# Reading a minibinder interface on a Deinococcus RES domain protein

The surface this binder covers is made mostly of loops, with a few strand and helix residues among them. It takes in a patch rich in aromatic side chains and a stretch near the target's C-terminus. The target is a RES domain-containing protein from Deinococcus, and the binder is a 69-residue miniprotein.

Target sequence: MLYMFKQQFVSKNQTYVHAQPVDGPVTTAPHWFDDAPISLIPPHPTYQLNTQCVGVDLLPTGDIKSLYSEALIDVLAAFDVRFEIFPVTLLDRAGKEASKRYALFHLLEVQSPVARRVPDAHGVMQLLPMSQRFAADAPSIFRPATHANLIFVTPSVKEAIETRGLSGCAFEAVDDHFAPRSFNPR

Starting binder: MEEKLEEQAQKIVDVLRKNGYKIKEVLVYEKGNIVEVYLKDGKIFIFYLDDDKNVAMTSAYGLLPELQQ

Predicted structure:
């Protein structure tokens, strides 16, 4: 069983808590979707909260990637997976330093799903459920190669995050009609 | 609910086209409330929706004010 690790938006004063990069976008495609280390270490990037206080461990941004609190990173660091972190300076709404205990997180574990088919209850050949399309020795935290903006985690990782009581974190079972589909606009 | 999601995905596409973006592909993650837009120039915009299927956050923040609140 696998879970998609995703943001749970936290409201304060009827707006979602988030941070924006002060000097323009920091995380951009394709570099932040690659399984290779970021070749240039970004300068100490600065993000500004839309609120006065920090309180969200998986903190949404106006970039492709969210900010991870040190508490969240410490939980993930207990699992034997490869990632990079790039510390940021986080300012409050007034522009005062609110925290230096947040970072950009770049997961280096990428797994390609196998395209194996099995018969369903009616004998029709179907792709295996998404959670069953990865090697048994896959890392506990990884990005599926076909959907490199997603993070899949094992139940043990999910439980570790939940036990820590972190905010802004949510999980969706991968097999519950989660798989993306193409949308054909008019 | 699926109709709301498709309506929001269509609105996102309409706003992007109005602003001159050339779209290659749109992916919808129904359970995750995510719309991903792949542009012909290789750029990617991600739209995170709330439970009412409104855009809660996007990697295009500040570029497409029609979609932000």
């Amino acid at each position: 069983m696998l879970y998609m690790f995703k943001q749970q938006f936290v409201s304060k004063n009827q707006t979602y808590v988030h941070a924006q990069p002060v000097d323009g976008p920091v995380t951009t495609a394709p570099h932040w979707f690659d399984d290779a280390p970021i070749s240039l270490i970004p300068p100490h990037p600065t993000y500004q909260l839309n609120t006065q206080c920090v309180g969200v461990d998986l903190l949404p941004t106006g970039d492709i990637k969210s900010l991870y609190s040190e508490a969240l990173i410490d939980v993930l660091a207990a699992f034997d997976v490869r990632f990079e972190i790039f510390p940021v300076t986080l300012l409050d709404r007034a522009g005062k330093e609110a925290s230096k205990r947040y970072a950009l997180f770049h997961l280096l574990e990428v797994q390609s799903p196998v395209a194996r088919r099995v018969p369903d209850a009616h004998g029709v050949m179907q792709l295996l459920p998404m959670s069953q399309r990865f090697a048994a020795d896959a890392p506990s935290i990884f990005r599926p190669a076909t959907h490199a903006n997603l993070i899949f985690v094992t139940p043990s990782v999910k439980e570790a995050i939940e036990t820590r009581g972190l905010s802004g974190c949510a999980f969706e079972a991968v097999d519950d009609h989660f798989a993306p589909r193409s949308f054909n606009p008019r | 609910m699926e109709e709301k999601l498709e309506e929001q995905a269509q609105k996102i596409v309409d706003v992007l086209r109005k602003n001159g973006y050339k779209i290659k592909e749109v992916l919808v993650y129904e359970k995750g409330n995510i719309v991903e837009v792949y542009l012909k120039d290789g750029k990617i915009f991600i739209f995170y929706l709330d439970d009412d299927k409104n855009v809660a956050m996007t990697s295009a923040y500040g570029l497409l004010p029609e979609l932000q609140q």

All structures and binding outcomes here are computed, and none is measured. Each candidate is built on the incumbent, the best design so far, and compared with it. Mutations always refer to the binder.

## 1. K31Y + S59R

Both positions are in binder loops: K31 lies against target D176, H177 and F178, and S59 against target I64. The candidate is predicted to bind far more weakly. It has no reliable pose, so its contacts cannot be read. Lost charge near the aspartate or crowding by arginine could be responsible.

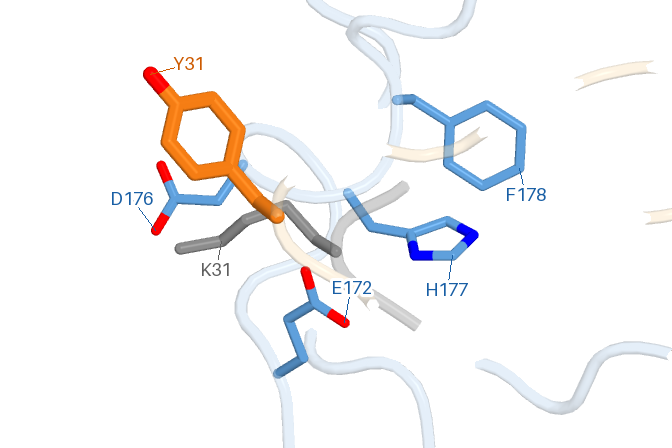
K31Y near target D176, H177 and F178, with the old side chain gray, the new one orange and target residues blue. Throughout, dashed lines are the polar contacts of just the one model drawn; the text counts only contacts that most of the models share.

## 2. E30Q + I44E

Loop residue E30 grazes target R181, while I44, on strand 3, rests on target A29 and F33. The prediction comes out about level, and the starting design stays. Neither new residue holds a steady contact, suggesting that the isoleucine contributes little in this pose.

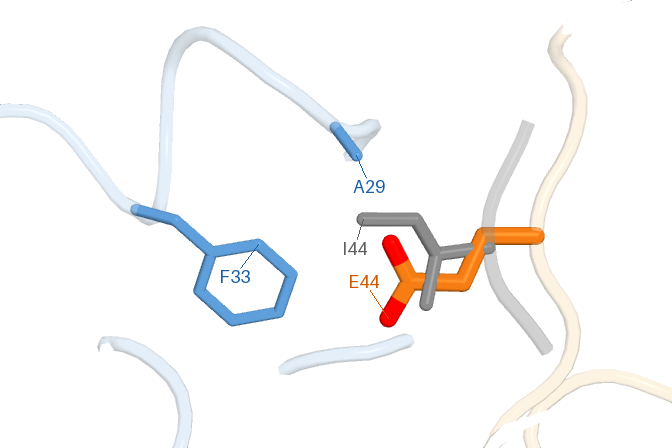
I44E beside target A29 and F33.

## 3. I46M + S59G

I46, on strand 3, only brushes target F33, I64 and N149, and S59 leans on target I64. This pair comes out far ahead in the prediction and becomes the incumbent.

M46 settles against target F33, D63 and I64, and G59 makes a backbone hydrogen bond with target G62. Binder I44 also gains a backbone bond to target T28, although binder Y29 loses its hydrogen bond to target H147. Flexible methionine probably reaches where branched isoleucine cannot, while glycine may let the backbones approach. Neither mutation can be credited alone.

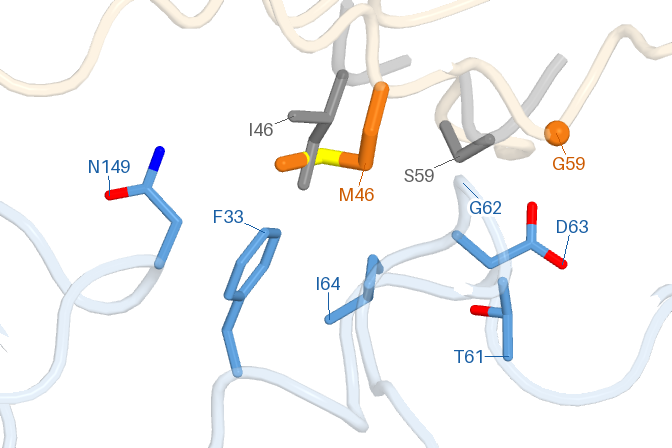
I46M + S59G among target F33, G62, D63 and I64.

## 4. M46Y + G59Q

These mutations replace M46, which contacts target F33, D63 and I64, and G59, which bonds to target G62. Predicted binding is weaker. Y46 keeps only F33, and Q59 touches D63 and I64 but lacks the backbone bond. Binder I44 loses its bond to target T28 too, so the added bulk may hold this face away.

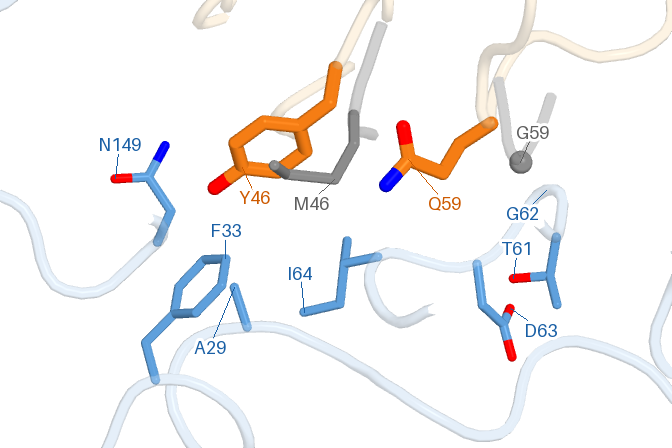
M46Y + G59Q with target F33, G62, D63 and I64.

## 5. Y48E + D50E

Y48, on strand 3, sits against target F9 and G62 and hydrogen-bonds to the backbone of target D63. Loop residue D50 hardly reaches target Y16. The candidate falls far behind in the prediction, with no dependable pose. Trading an aromatic ring for a negative charge between a phenylalanine and an aspartate is the likelier cause.

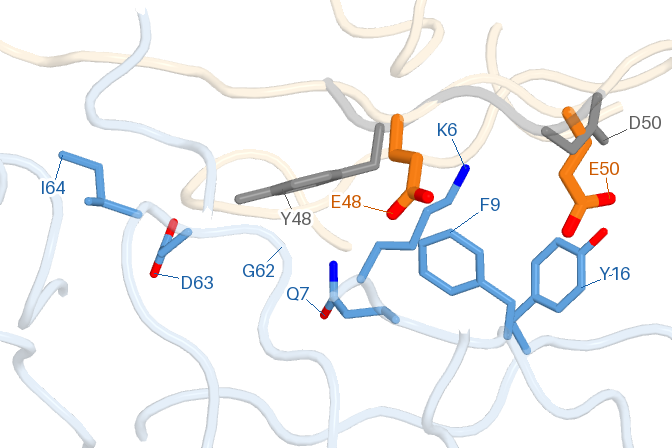
Y48E + D50E laid onto the incumbent's pose, near target F9, Y16 and D63.

## 6. A9L + R17E

On helix 1, A9 touches target F183, while R17 lies on target P185 and hydrogen-bonds to the backbone of target R186. Much weaker binding is predicted. L9 still meets F183, but binder Q10 and V28 lose it, and E17 has no stable contact. Leucine may displace its neighbors, and glutamate cannot donate arginine's hydrogen bond.

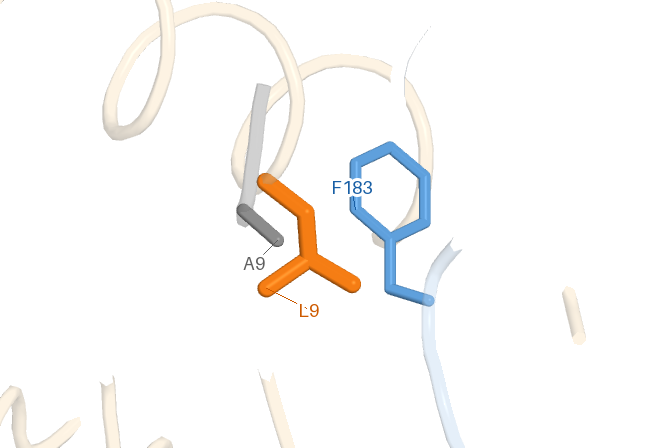
A9L next to target F183.

## 7. M57Y + T58A

On strand 4, M57 contacts target F9, H18 and G62, while T58 skims target T61 and G62. The prediction puts this candidate far behind. The binder shifts, leaving Y57 just grazing F9 and A58 without a steady partner. A rigid ring may not fit the space that methionine bends into.

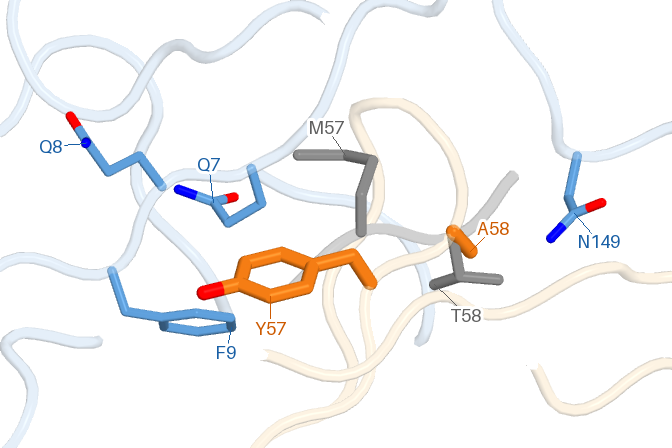
M57Y + T58A near target Q7, Q8 and F9, with the old binder laid onto the new pose.

## 8. A9G + A56K

A9 meets target F183, and A56, on strand 4, nestles against target F9 and Y16. This variant is predicted to bind much more weakly, and no trustworthy pose emerges. Glycine can destabilize a helix, and a long, charged lysine may be a poor fit for a snug aromatic site.

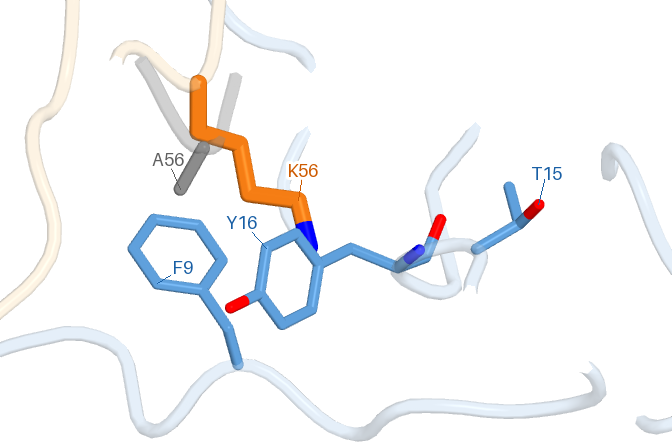
A56K laid onto the incumbent's pose, beside target F9, T15 and Y16.

## 9. E6D + I44H

E6, on helix 1, forms a salt bridge with target R181 and touches target F183. I44 now contacts target P30, F33 and I64, besides its backbone bond to target T28. The pair comes out behind in the prediction.

D6 preserves both interactions, whereas H44 loses P30 and the T28 bond, which points toward the histidine. Glutamate was tolerated here in candidate 2, but that was before the backbone bond formed, so position 44 may matter more now.

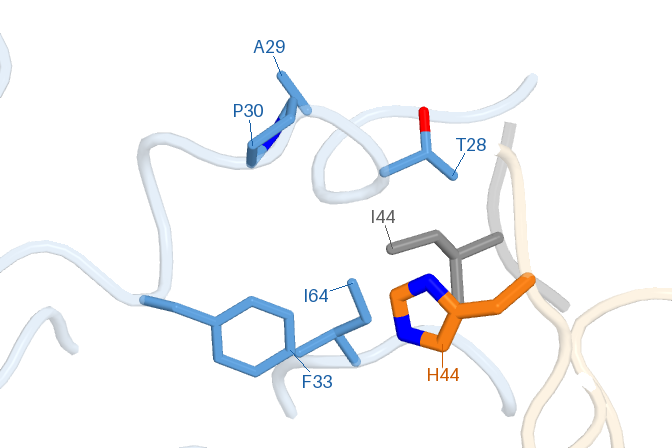
I44H with target T28, P30, F33 and I64.

## 10. M57I + Y61E

M57 lies against target F9, H18 and G62. Binder Y61, on helix 2, covers target H18, Q20, P21 and T61 and hydrogen-bonds to that threonine's backbone. Predicted binding drops sharply. Neither replacement keeps a steady contact, and binder I44 loses target T28, P30 and F33. Shortening both side chains plausibly removes support for the whole face.

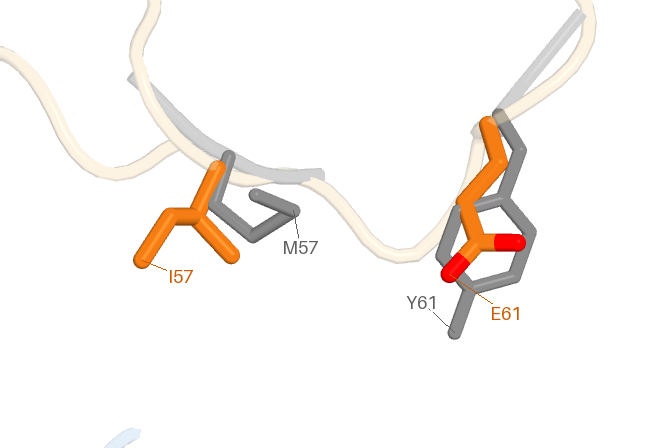
M57I + Y61E, with the old binder laid onto the new pose and no target residue close enough to draw.

## 11. M57Y + G59Q

Here the mutations remove the methionine beside target F9 and H18 and the glycine bonded to target G62. The candidate lands far behind in the prediction, without a credible pose. Each mutation has already appeared in a losing pair, which is consistent with limited room along this part of the target.

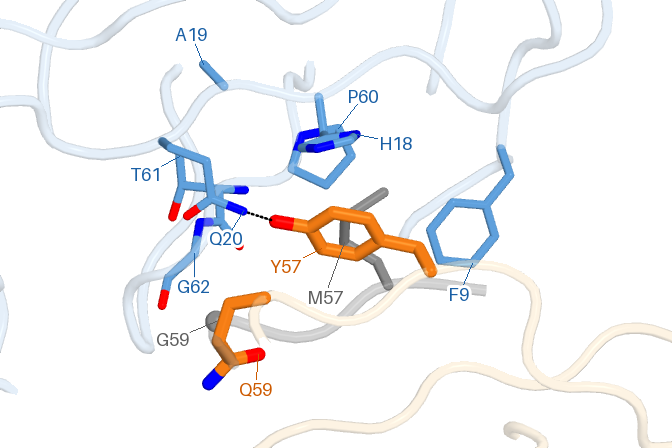
M57Y + G59Q near target F9, H18, T61 and G62.

## 12. E2D + V28A

E2, at the binder's N-terminus, is marginally in touch with target R181. V28, on strand 1, makes a backbone hydrogen bond with R181 and rests on target F183. The candidate is predicted to bind more tightly and takes over as the incumbent.

D2 has no steady contact, A28 only skims R181 and F183, and binder E6 loses its salt bridge. Binder I34 picks up target N149, but the contacts do not really explain the gain.

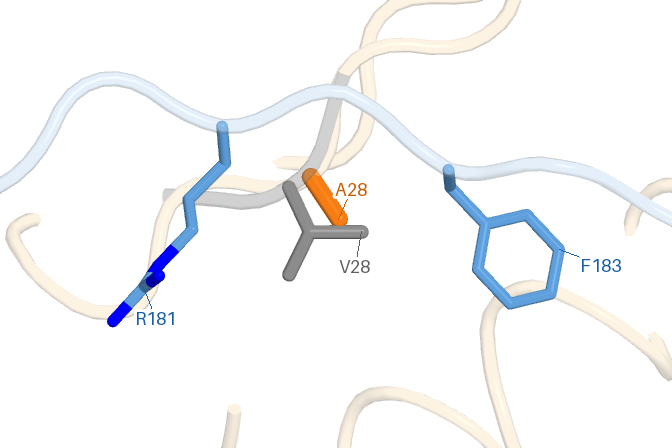
V28A beside target R181 and F183.

## 13. A28P + A56M

A28 lightly touches target R181 and F183, and A56 sits against target F9 and Y16. In the prediction, this pair trails by a wide margin.

The pose shifts. P28 gains a backbone bond to R181, but binder V26 loses its own to F183, and M56 keeps only Y16. Proline may distort the strand, or methionine may be too large, as lysine may have been.

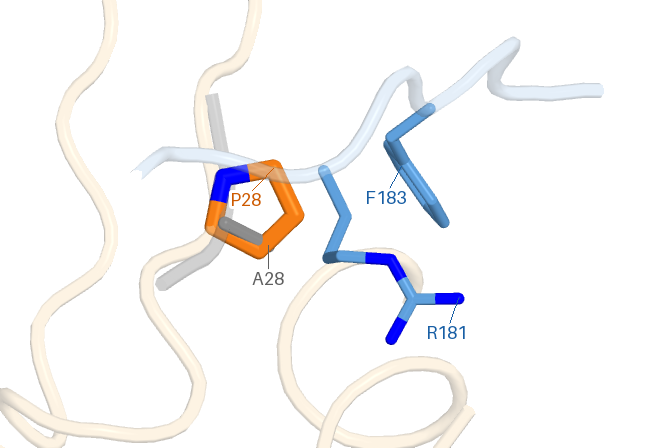
A28P near target R181 and F183, with the old binder laid onto the new pose.

## 14. M46I + Y48I

On strand 3, M46 contacts target F33, D63 and I64, and Y48 engages target F9, G62 and the D63 backbone. Far weaker binding is predicted, with no convincing pose. Being hydrophobic seems insufficient here: isoleucine lacks both methionine's reach and tyrosine's ring and hydroxyl.

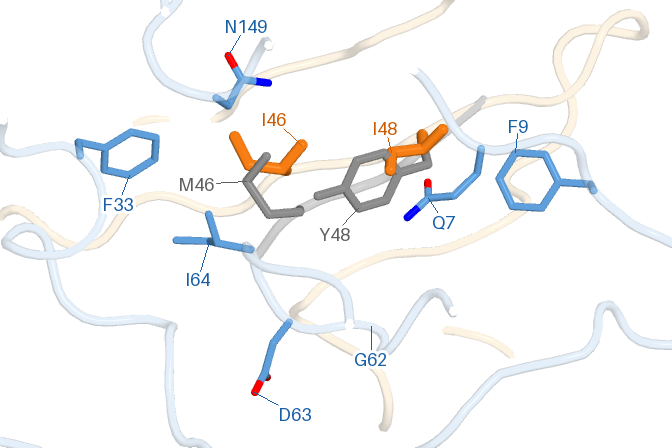
M46I + Y48I among target F9, F33, G62, D63 and I64.

## 15. V26I + E30D

V26, on strand 1, lies on target F183 and bonds to its backbone, while E30 has no steady partner. Predicted binding is essentially unchanged, so the incumbent stays. I26 keeps the bond and adds target P185, and D30 forms a salt bridge with target R181. These additions may be too exposed to water to count for much.

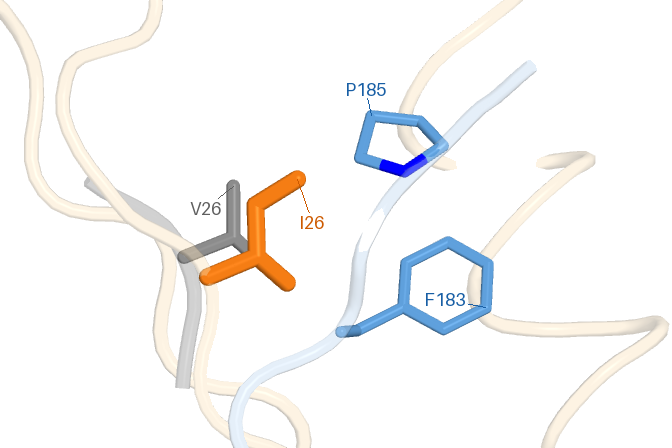
V26I with target F183 and P185.

## 16. Q10Y + V26Y

Q10, on helix 1, contacts target F183, P185 and R186 and hydrogen-bonds to the R186 backbone. V26 pairs with target F183. The prediction is roughly a tie, and the incumbent remains. Y10 retains only contact with R186, while Y26 keeps the backbone bond and extends to target N184 and P185. Gains and losses may cancel.

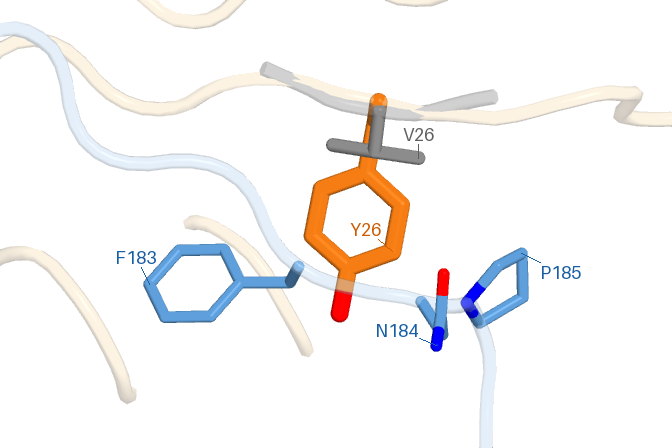
V26Y with target F183, N184 and P185.

## What this target wants from a binder

The best design is candidate 12, carrying E2D + V28A + I46M + S59G. It is predicted to bind far more tightly than the starting design, with a confidently modelled interface.

Final binder: MDEKLEEQAQKIVDVLRKNGYKIKEVLAYEKGNIVEVYLKDGKIFMFYLDDDKNVAMTGAYGLLPELQQ

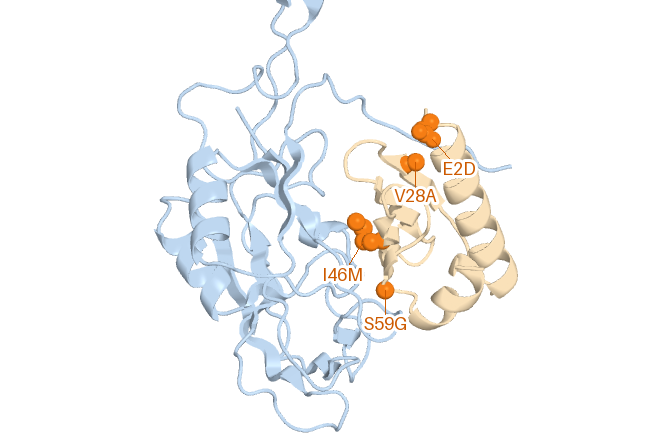
The final complex, with the target pale blue, the binder pale orange and side chains that differ from the start as orange spheres.

Since every candidate changes two residues, preferences at single positions are inferences. Along target G62, D63 and I64, the predictions favor a flexible methionine at binder position 46, tyrosine at 48 and glycine at 59. Isoleucine at 44 extends that face to target T28, P30 and F33. Around target F9, Y16 and H18, they favor a small residue at 56, methionine at 57 and tyrosine at 61.

Near the target's C-terminus, they favor keeping alanine at binder position 9, arginine at 17 and the backbone bond from 26 to target F183, where valine, isoleucine and tyrosine all appear acceptable. Alanine at 28 and lysine at 31, beside target D176, complete the preferred set.

The predictions argue against bulk at binder positions 56 and 59, branched or aromatic replacements for either methionine, and glutamate in place of Y48 or Y61. Salt bridges to target R181 show no clear predicted benefit, so they look less worth pursuing than a close fit against the target's loops.